# Side-chain preferences of a minibinder surface on a PAS domain-containing protein from *Nisaea* sp.

The target was a PAS domain-containing protein from *Nisaea* sp., and the binder was a 75-residue minibinder. The binder covered a largely nonpolar surface, made of helix and strand residues and bordered by several basic side chains. Structures and outcomes alike were computed, not measured, so every statement about binding here is a prediction.

Target sequence: MFLFWQQKSGGRKAPARNDFDVPELLPWLPHLMLSDLLHDGTDIRFRVIGTWITEQFGRDDSGKTASEINFAGRSQSILAQYNLAASEMAPVKFRGAFINYTGAEDFRIAERLVLPLSTDGETCTKLLTGIYFLDS

Starting binder sequence: QVTSAREGETHVQFLVELYGEGNEDDPLIREARRFLRAVRRARRRGLSDAEIRRRFGPFYARLMDAFARKYRRRQ

Folding the sequences together gives this model.
């Protein structure tokens, strides 16, 4: 199930978009989201959010920034996670309790794998993120 | 495969966002954006998810095949 993530999380280089193989990505798309790192890292914009993720959150925030979403007051913590991946230019894993914005409490532990993307090998411009639950 | 027109739309949007920056003149990217506009127009006009899936399924399949051919790594 997570072989794709294991390969990417073991790498130390920021992948480019051409490092991804479309047939390899397609089975995982419901669990993926793609974000733009806005100028100087002050915010991120979620360009597209996979359908599994939007089902878990109970809404589709595609097109919104982290500031606009607010994440129940956690926008800066979320932004720090993405900025860490971007500044390291390497895959980063985060684990924590899943926060459901539909008003239902959810105590499942989610893992997020954040992959910085770069077209020039020098700066991160996009982040590809996967989310899944650790409990079966 | 995809189980809904919304899922298919999300897949095409994902590929456009991933591969489209700097490639706005690529015919594949232009066709993918045309698909998205047409699906969204159909939804605004009140077509159901099932109707959109039936109407646009062949277009979606051609796009996925084209993306898979264009963005496949060699072994």
């Amino acid at each position: 199930m997570f072989l794709f993530w294991q390969q990417k999380s073991g790498g130390r280089k920021a992948p480019a978009r051409n490092d991804f193989d479309v047939p390899e990505l397609l089975p995982w798309l419901p669990h993926l989201m793609l974000s733009d790192l806005l100028h100087d890292g002050t915010d991120i914009r979620f360009r597209v959010i996979g359908t599994w993720i939007t089902e878990q959150f109970g809404r589709d925030d595609s097109g919104k920034t982290a500031s606009e979403i607010n994440f129940a007051g956690r926008s800066q913590s979320i932004l720090a996670q993405y900025n860490l991946a971007a500044s390291e230019m390497a895959p980063v894993k985060f684990r924590g309790a899943f926060i459901n914005y539909t008003g239902a409490e959810d105590f499942r532990i989610a893992e997020r794998l954040v992959l910085p993307l770069s077209t020039d090998g020098e700066t991160c411009t996009k982040l590809l993120t996967g989310i899944y639950f650790l409990d079966s | 495969q995809v189980t809904s027109a919304r899922e298919g739309e999300t897949h095409v949007q994902f590929l456009v966002e991933l591969y489209g920056e700097g490639n706005e003149d690529d015919p594949l990217i232009r066709e993918a954006r045309r698909f998205l506009r047409a699906v969204r127009r159909a939804r605004r006009r009140g077509l159901s998810d099932a109707e959109i899936r039936r109407r646009f399924g062949p277009f979606y399949a051609r796009l996925m095949d084209a993306f898979a051919r264009k963005y496949r790594r060699r072994q």

In the starting model, the first binder helix supplied most of the contacts. Its Phe14 lay over target Leu29, Leu32, Leu34 and Val48, while Glu21, just beyond the helix, formed a salt bridge with target Lys126. Near the binder's C-terminus, Tyr71 paired backbone to backbone with target Val22. Each variant below is compared with the parent, meaning the best design up to that point.

## 1. Histidine 11 to phenylalanine, tyrosine 71 to isoleucine

In the parent, His11 on the first helix packed against target Leu29. Tyr71, in the C-terminal loop, touched target Val22 and shared the backbone pairing with it.

The variant carrying both substitutions was predicted to bind the target far worse, and the parent was retained. Phe11 reached more of the target (Val22, Leu26 and Leu29), but Ile71 moved to Asp21 and Pro23 and the backbone pairing disappeared. That loss may have outweighed the added nonpolar contact, although the pair cannot be separated.

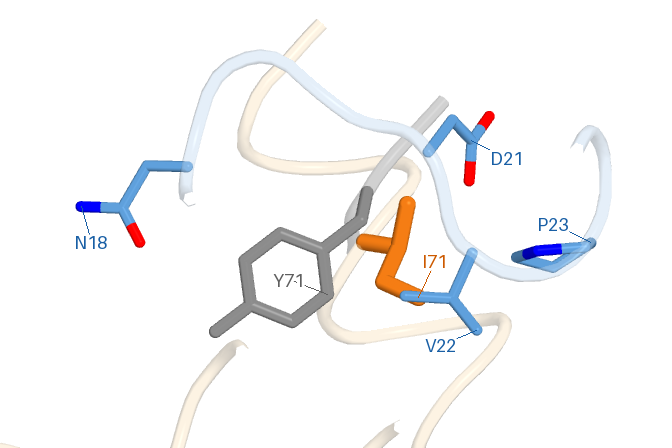
Close-up of tyrosine 71 to isoleucine, with the old side chain in gray, the new one in orange and target residues Asn18, Asp21, Val22 and Pro23 in blue. Here and below, any dashes link polar atoms that lie close in one sampled model; the text goes by what most predictions agree on, which may be fewer bonds.

## 2. Phenylalanine 14 to isoleucine, tyrosine 19 to leucine

Both residues sat on the first helix. Phe14 touched target Leu29, Leu32, Met33, Leu34, Val48 and Leu128. Tyr19 packed against target Arg17 and Val22, with a backbone hydrogen bond to Arg17 and a side-chain hydrogen bond to the backbone of Phe20.

Binding was evaluated for the two substitutions together, which were predicted to help, and the variant became the new parent. Ile14 kept only Leu29, Leu32 and Val48, and Leu19 kept only Arg17, so contact number does not explain the gain. Binder Glu17, however, now formed salt bridges with target Arg47 and Lys126, and these opposite-charge pairings may have contributed.

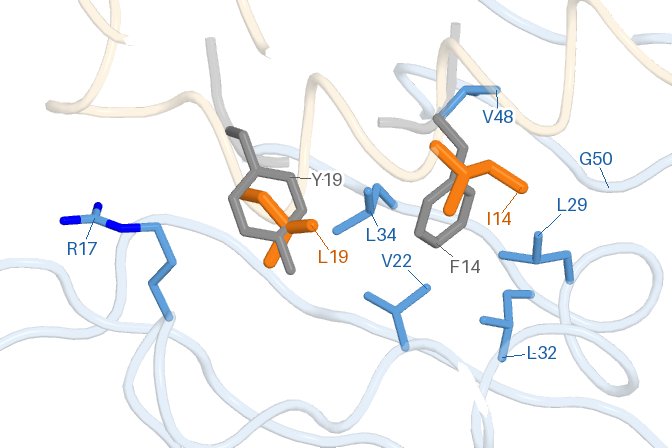
Close-up of phenylalanine 14 to isoleucine and tyrosine 19 to leucine, with target residues Arg17, Val22, Leu29, Leu32, Leu34, Val48 and Gly50.

## 3. Threonine 10 to valine, histidine 11 to asparagine

Thr10 made only marginal contact with target Val48, Ile49, Gly50 and Thr51. His11, beside it on the first helix, packed against target Leu29 and Pro30.

With both substitutions swapped in, the binder ended up a stronger one by prediction, and this variant became the parent. Val10 settled against Gly50 and Thr51, while the smaller Asn11 kept Leu29 and binder Glu7 took up contact with Pro30. Valine is less polar than threonine at similar size, which may have favored closer packing, but the contribution of each substitution remains unresolved.

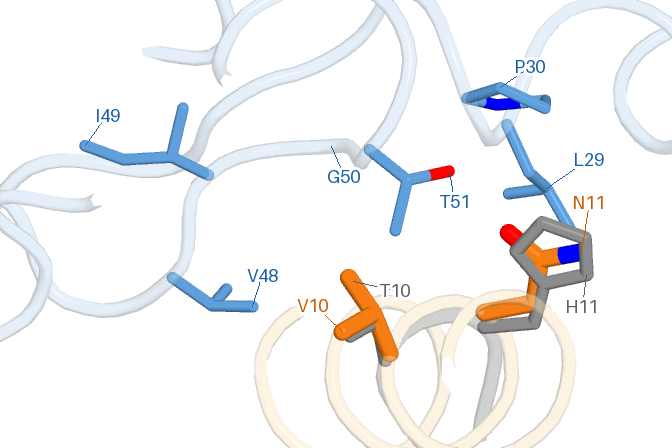
Close-up of threonine 10 to valine and histidine 11 to asparagine, with target residues Leu29, Pro30, Val48, Ile49, Gly50 and Thr51.

## 4. Phenylalanine 67 to lysine, tyrosine 71 to asparagine

Phe67, on the third helix, only grazed target Val22. Tyr71 packed against target Arg17 and Val22 and retained its backbone pairing with Val22.

In short, the prediction for this pair was much worse binding, and the parent stood. Lys67 packed against Val22, and binder Glu21 gained a salt bridge with target Arg17. Asn71 still touched Val22, but the backbone pairing was gone, as were the contacts of binder Leu19 and Asn23 with Arg17. The smaller, polar asparagine probably replaced tyrosine poorly, though lysine 67 may also have contributed.

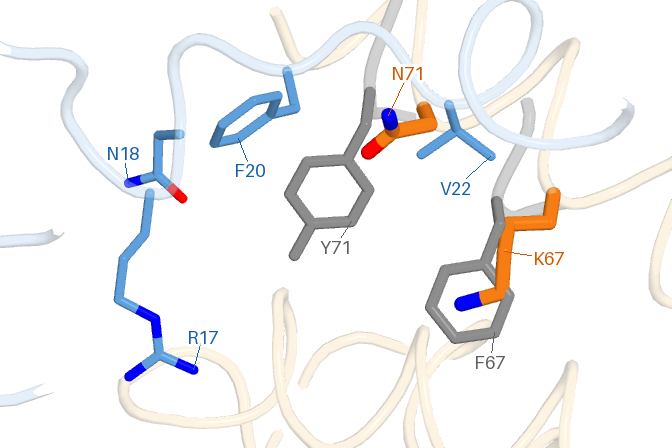
Close-up of tyrosine 71 to asparagine and phenylalanine 67 to lysine, with target residues Arg17, Asn18, Phe20 and Val22.

## 5. Leucine 18 to arginine, glutamate 21 to serine

Leu18, on the first helix, packed against target Phe20. Glu21 made a backbone hydrogen bond to target Arg17 and a salt bridge with target Lys126.

The variant with Arg18 and Ser21 was predicted to bind the target far worse and was not carried forward. The model gave no dependable placement for the binder, so no new contacts can be described. A charged side chain replacing a nonpolar one beside Phe20 is a plausible cause, but the result does not isolate it.

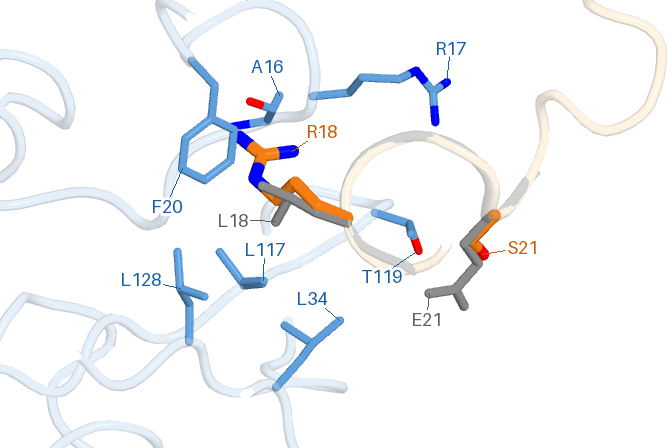
Close-up of leucine 18 to arginine and glutamate 21 to serine, the variant laid onto the earlier design's pose, with target residues Ala16, Arg17, Phe20, Leu34, Leu117, Thr119 and Leu128.

## 6. Asparagine 11 to tryptophan, asparagine 23 to aspartate

Asn11 packed against target Leu29 from the first helix, and Asn23 packed against target Arg17 from the following loop.

Binding was evaluated for this pair, which was predicted to hurt it badly, so the parent was unchanged. Trp11 covered target Val22, Leu25, Leu26 and Leu29, but the whole binder shifted. Val10 moved from Gly50 and Thr51 to Leu29 and Val48, and Asp23 held no steady contact. The bulk of tryptophan may have forced the shift, at a cost greater than its added contacts repaid.

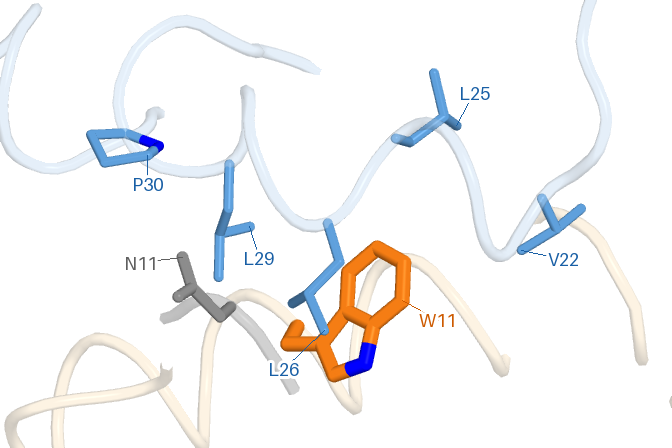
Close-up of asparagine 11 to tryptophan, with target residues Val22, Leu25, Leu26, Leu29 and Pro30.

## 7. Leucine 18 to arginine, tyrosine 71 to histidine

The parent's Leu18 packed against target Phe20, and its Tyr71 held target Arg17 and Val22, including the backbone pairing.

With Arg18 and His71 swapped in, the binder ended up a weaker one by prediction, and the parent was kept. Arg18 packed against target Asn18 and Leu117. His71 hydrogen-bonded to Asp21 and, through its side chain, to the backbone of Val22, yet the backbone pairing was lost. So was the salt bridge between binder Glu21 and target Lys126. The new polar contacts apparently did not compensate for these losses.

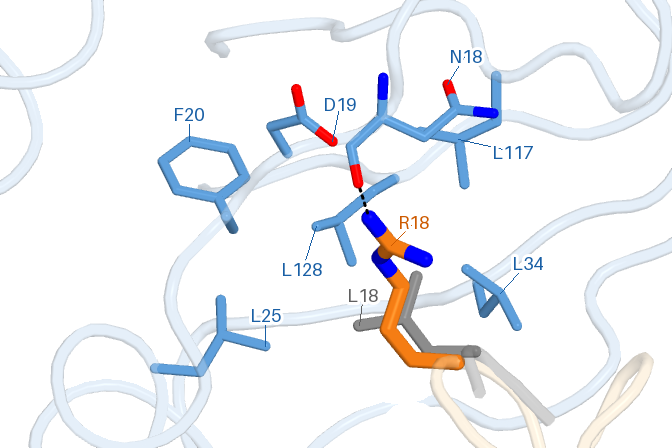
Close-up of leucine 18 to arginine, with target residues Asn18, Asp19, Phe20, Leu25, Leu34, Leu117 and Leu128.

## 8. Leucine 18 to arginine, leucine 19 to valine

These neighbors on the first helix touched different target residues: Leu18 packed against Phe20, and Leu19 against Arg17.

In short, the prediction for this pair was much worse binding, and the parent remained in place. Arg18 packed against target Arg17 and Phe20, with a side-chain hydrogen bond to the backbone of Arg17. Val19 only brushed Val22, and binder Asn23 and Tyr71 lost Arg17. Bringing arginine close to another positively charged residue may have carried a cost, although the shorter Val19 could also have mattered.

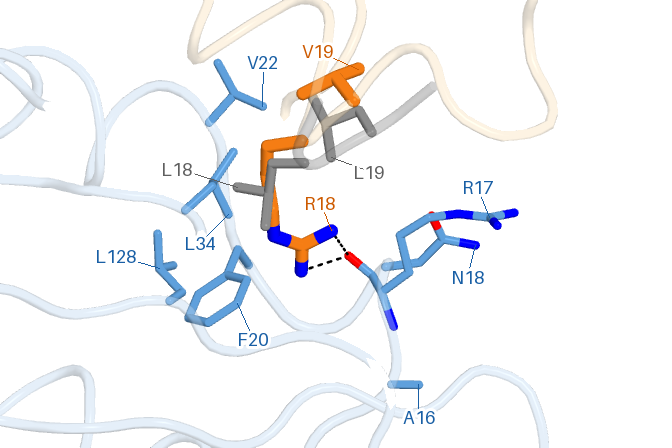
Close-up of leucine 18 to arginine and leucine 19 to valine, with target residues Ala16, Arg17, Asn18, Phe20, Val22, Leu34 and Leu128.

## 9. Glutamate 17 to glutamine, alanine 68 to isoleucine

Glu17, on the first helix, touched target Leu34, Arg47 and Val48 and formed salt bridges with Arg47 and Lys126. Ala68, on the third helix, packed against target Pro23.

The variant with both substitutions was predicted to bind about as well as the parent, which was therefore retained. The uncharged Gln17 kept Arg47 and Val48 but could form no salt bridge. Ile68 kept Pro23 and added Leu26. The larger nonpolar side chain may have offset the lost charge pairing, but the combined result cannot show this.

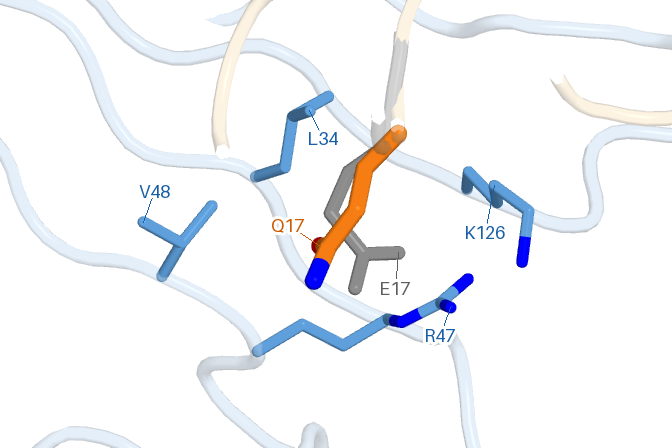
Close-up of glutamate 17 to glutamine, with target residues Leu34, Arg47, Val48 and Lys126.

## 10. Glutamate 7 to tyrosine, phenylalanine 67 to tyrosine

Glu7, near the start of the first helix, packed against target Pro30 and Thr51. Phe67 again made only marginal contact with target Val22.

Binding was evaluated for the two tyrosines together, which were predicted to hurt it, and the parent was kept. Tyr7 retained Pro30 but lost Thr51, while Tyr67 still only grazed Val22. Binder Glu21 gained a salt bridge with target Arg17, whereas Leu19, Asn23 and Tyr71 lost their packing there. The contacts do not clearly explain the decline or assign it to either substitution.

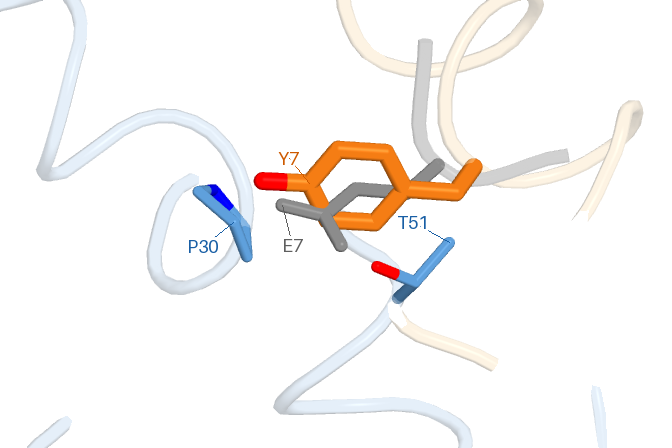
Close-up of glutamate 7 to tyrosine, with target residues Pro30 and Thr51.

## 11. Valine 10 to leucine, tyrosine 71 to histidine

Val10 packed against target Gly50 and Thr51. Tyr71 packed against target Arg17 and Val22 and paired with the Val22 backbone.

With Leu10 and His71 swapped in, the binder ended up far weaker by prediction, and the parent stood. Leu10 contacted Val48 instead of Gly50 and Thr51. His71 touched Val22 and Pro23 without the backbone pairing, and binder Glu21 lost its salt bridge with target Lys126. Leucine's greater size may have suited the valine site poorly, but the change at 71 prevents a firm assignment.

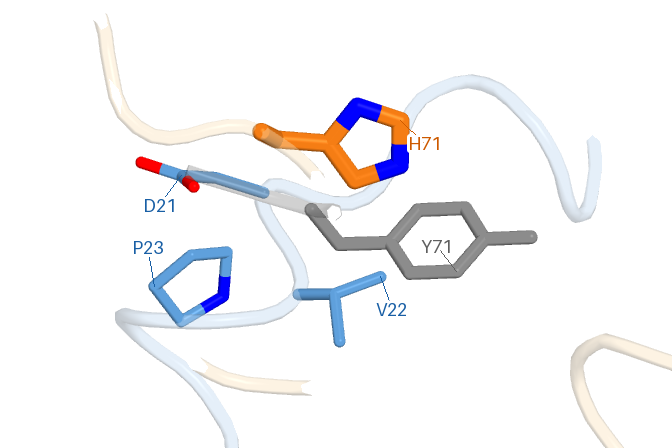
Close-up of tyrosine 71 to histidine, the old binder laid onto the new pose, with target residues Asp21, Val22 and Pro23.

## 12. Isoleucine 14 to threonine, leucine 15 to glutamine

Ile14 packed against target Leu29, Leu32 and Val48, and the adjacent Leu15 also packed against Leu29.

In short, the prediction for this pair was much worse binding, and the parent was unchanged. The binder shifted: Thr14 met Val22 and Leu29, and Gln15 met Val22. Val10 left Gly50 and Thr51, and Glu17 came near target Asp36, which carries the same charge. Two more polar side chains facing a nonpolar surface offer a reasonable explanation, without showing which mattered more.

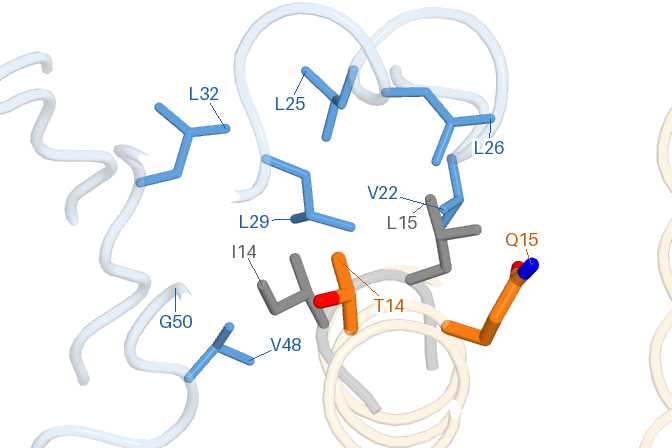
Close-up of isoleucine 14 to threonine and leucine 15 to glutamine, with target residues Val22, Leu25, Leu26, Leu29, Leu32, Val48 and Gly50.

## 13. Glutamate 21 to alanine, asparagine 23 to leucine

Glu21 made a backbone hydrogen bond to target Arg17 and a salt bridge with target Lys126. Asn23, in the same loop, packed against Arg17.

The variant with Ala21 and Leu23 was predicted to bind about as well as the parent, which was not replaced. Ala21 kept the backbone hydrogen bond but lost the salt bridge, and Leu23 still packed against Arg17. Binder Leu19 added a backbone hydrogen bond to Arg17 and contact with Phe20. These additions may have balanced the lost charge pairing.

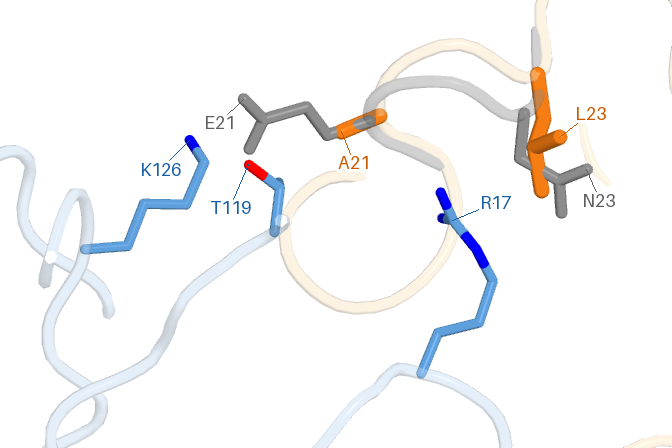
Close-up of glutamate 21 to alanine and asparagine 23 to leucine, with target residues Arg17, Thr119 and Lys126.

## 14. Leucine 15 to lysine, arginine 72 to lysine

Leu15 packed against target Leu29, while Arg72, in the C-terminal loop, had only marginal contact with target Asp21 and Pro23.

Binding was evaluated for the two lysines together, which were predicted to hurt it severely, and the parent was retained. No reliable placement emerged, so the new contacts are unknown. Lysine 15 put a charge where a nonpolar side chain had met Leu29. That is the likelier source of trouble, since the substitution at 72 preserved charge, but neither was tested alone.

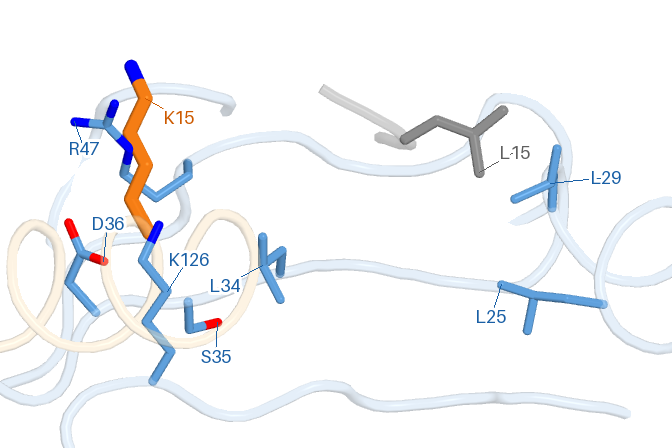
Close-up of leucine 15 to lysine, the variant laid onto the earlier design's pose, with target residues Leu25, Leu29, Leu34, Ser35, Asp36, Arg47 and Lys126.

## 15. Glutamine 13 to phenylalanine, asparagine 23 to aspartate

Gln13, on the first helix, packed against target Val48, and Asn23 packed against target Arg17.

With Phe13 and Asp23 swapped in, the binder ended up much like the parent by prediction, and the parent was kept. Phe13 still met only Val48, while Asp23 barely reached Arg17. Binder Leu18 gained Leu128, but Leu19 and Tyr71 lost Arg17. The unchanged contact at 13 suggests that the larger aromatic ring found little additional surface to use.

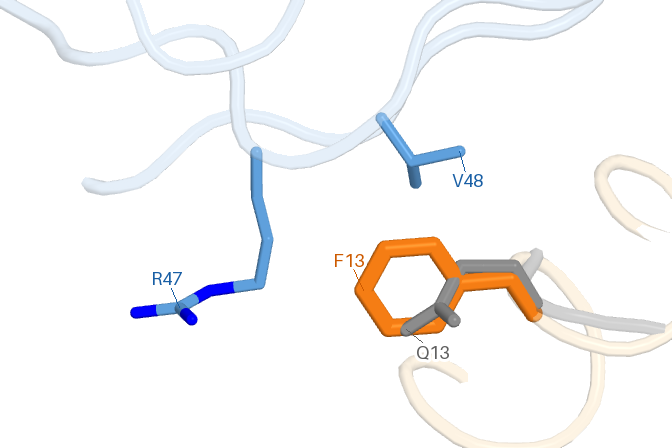
Close-up of glutamine 13 to phenylalanine, with target residues Arg47 and Val48.

## 16. Valine 10 to glycine, leucine 18 to valine

Val10 packed against target Gly50 and Thr51, and Leu18 against target Phe20, both from the first helix.

In short, the prediction for this pair was much worse binding, and the parent was not replaced. Gly10 had only a faint contact with Val48, while Val18 kept Phe20 and added Leu128. Glycine has no side chain to fill the space left by valine, which makes position 10 the likelier source of the loss, though not a proven one.

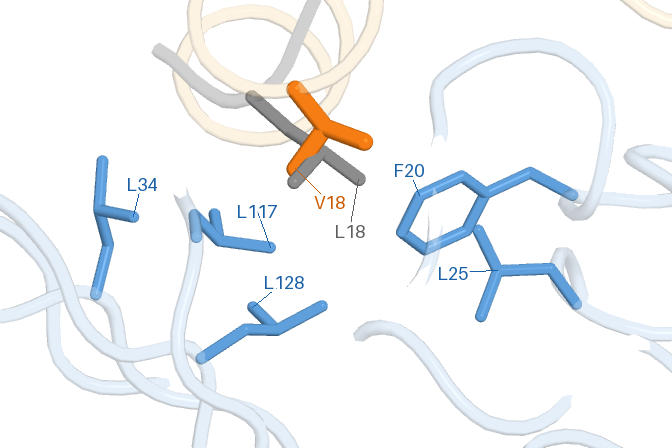
Close-up of leucine 18 to valine, with target residues Phe20, Leu25, Leu34, Leu117 and Leu128.

## The best design

The best design overall was the variant from section 3, combining Val10, Asn11, Ile14 and Leu19. It was predicted to bind far better than the starting binder.

Final binder sequence: QVTSAREGEVNVQILVELLGEGNEDDPLIREARRFLRAVRRARRRGLSDAEIRRRFGPFYARLMDAFARKYRRRQ

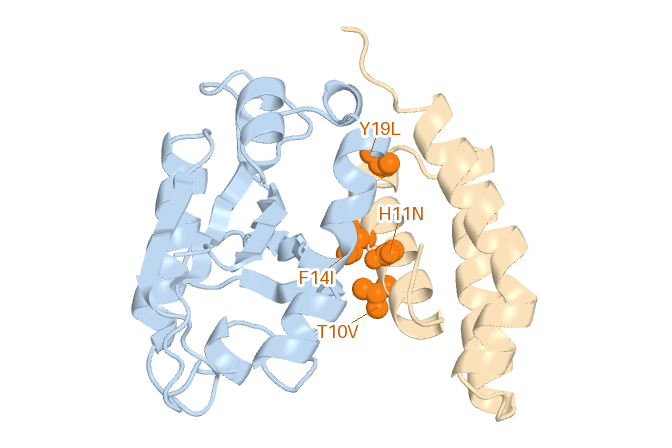
The whole final complex, with the target in pale blue, the binder in pale orange and the side chains that differ from the start as orange spheres.

## What this target wants from a binder

The predictions favored a first helix with a compact, mostly nonpolar face. At position 10, valine against target Gly50 and Thr51 was preferred; leucine and glycine each appeared in much weaker pairs. At 11, asparagine belonged to the best design, whereas phenylalanine and tryptophan accompanied large losses despite touching more of the target.

Isoleucine at 14 and leucine at 15 suited the nonpolar surface around target Leu29, Leu32 and Val48. Polar replacements at both, or lysine at 15 alongside a change at 72, fared far worse. Leucine was also favored at 18, near target Phe20: arginine there lost in all three pairings tried. Leucine at 19 accompanied an improvement, but its own contribution is unknown.

Tyrosine at 71 appeared valuable together with its backbone pairing to target Val22. Isoleucine, asparagine and histidine all lost that pairing and fell in predicted rank, though always beside another substitution.

Acidic residues at 17 and 21 matched target Arg47 and Lys126 in charge, yet neither seemed indispensable, since glutamine 17 and alanine 21 each appeared in a pair that held its ground. Positions 13 and 23 also seemed tolerant within the pairs that left binding unchanged. The predictions therefore advise against adding bulk at 11 or charge at 15 and 18, and against judging a substitution by contact number alone.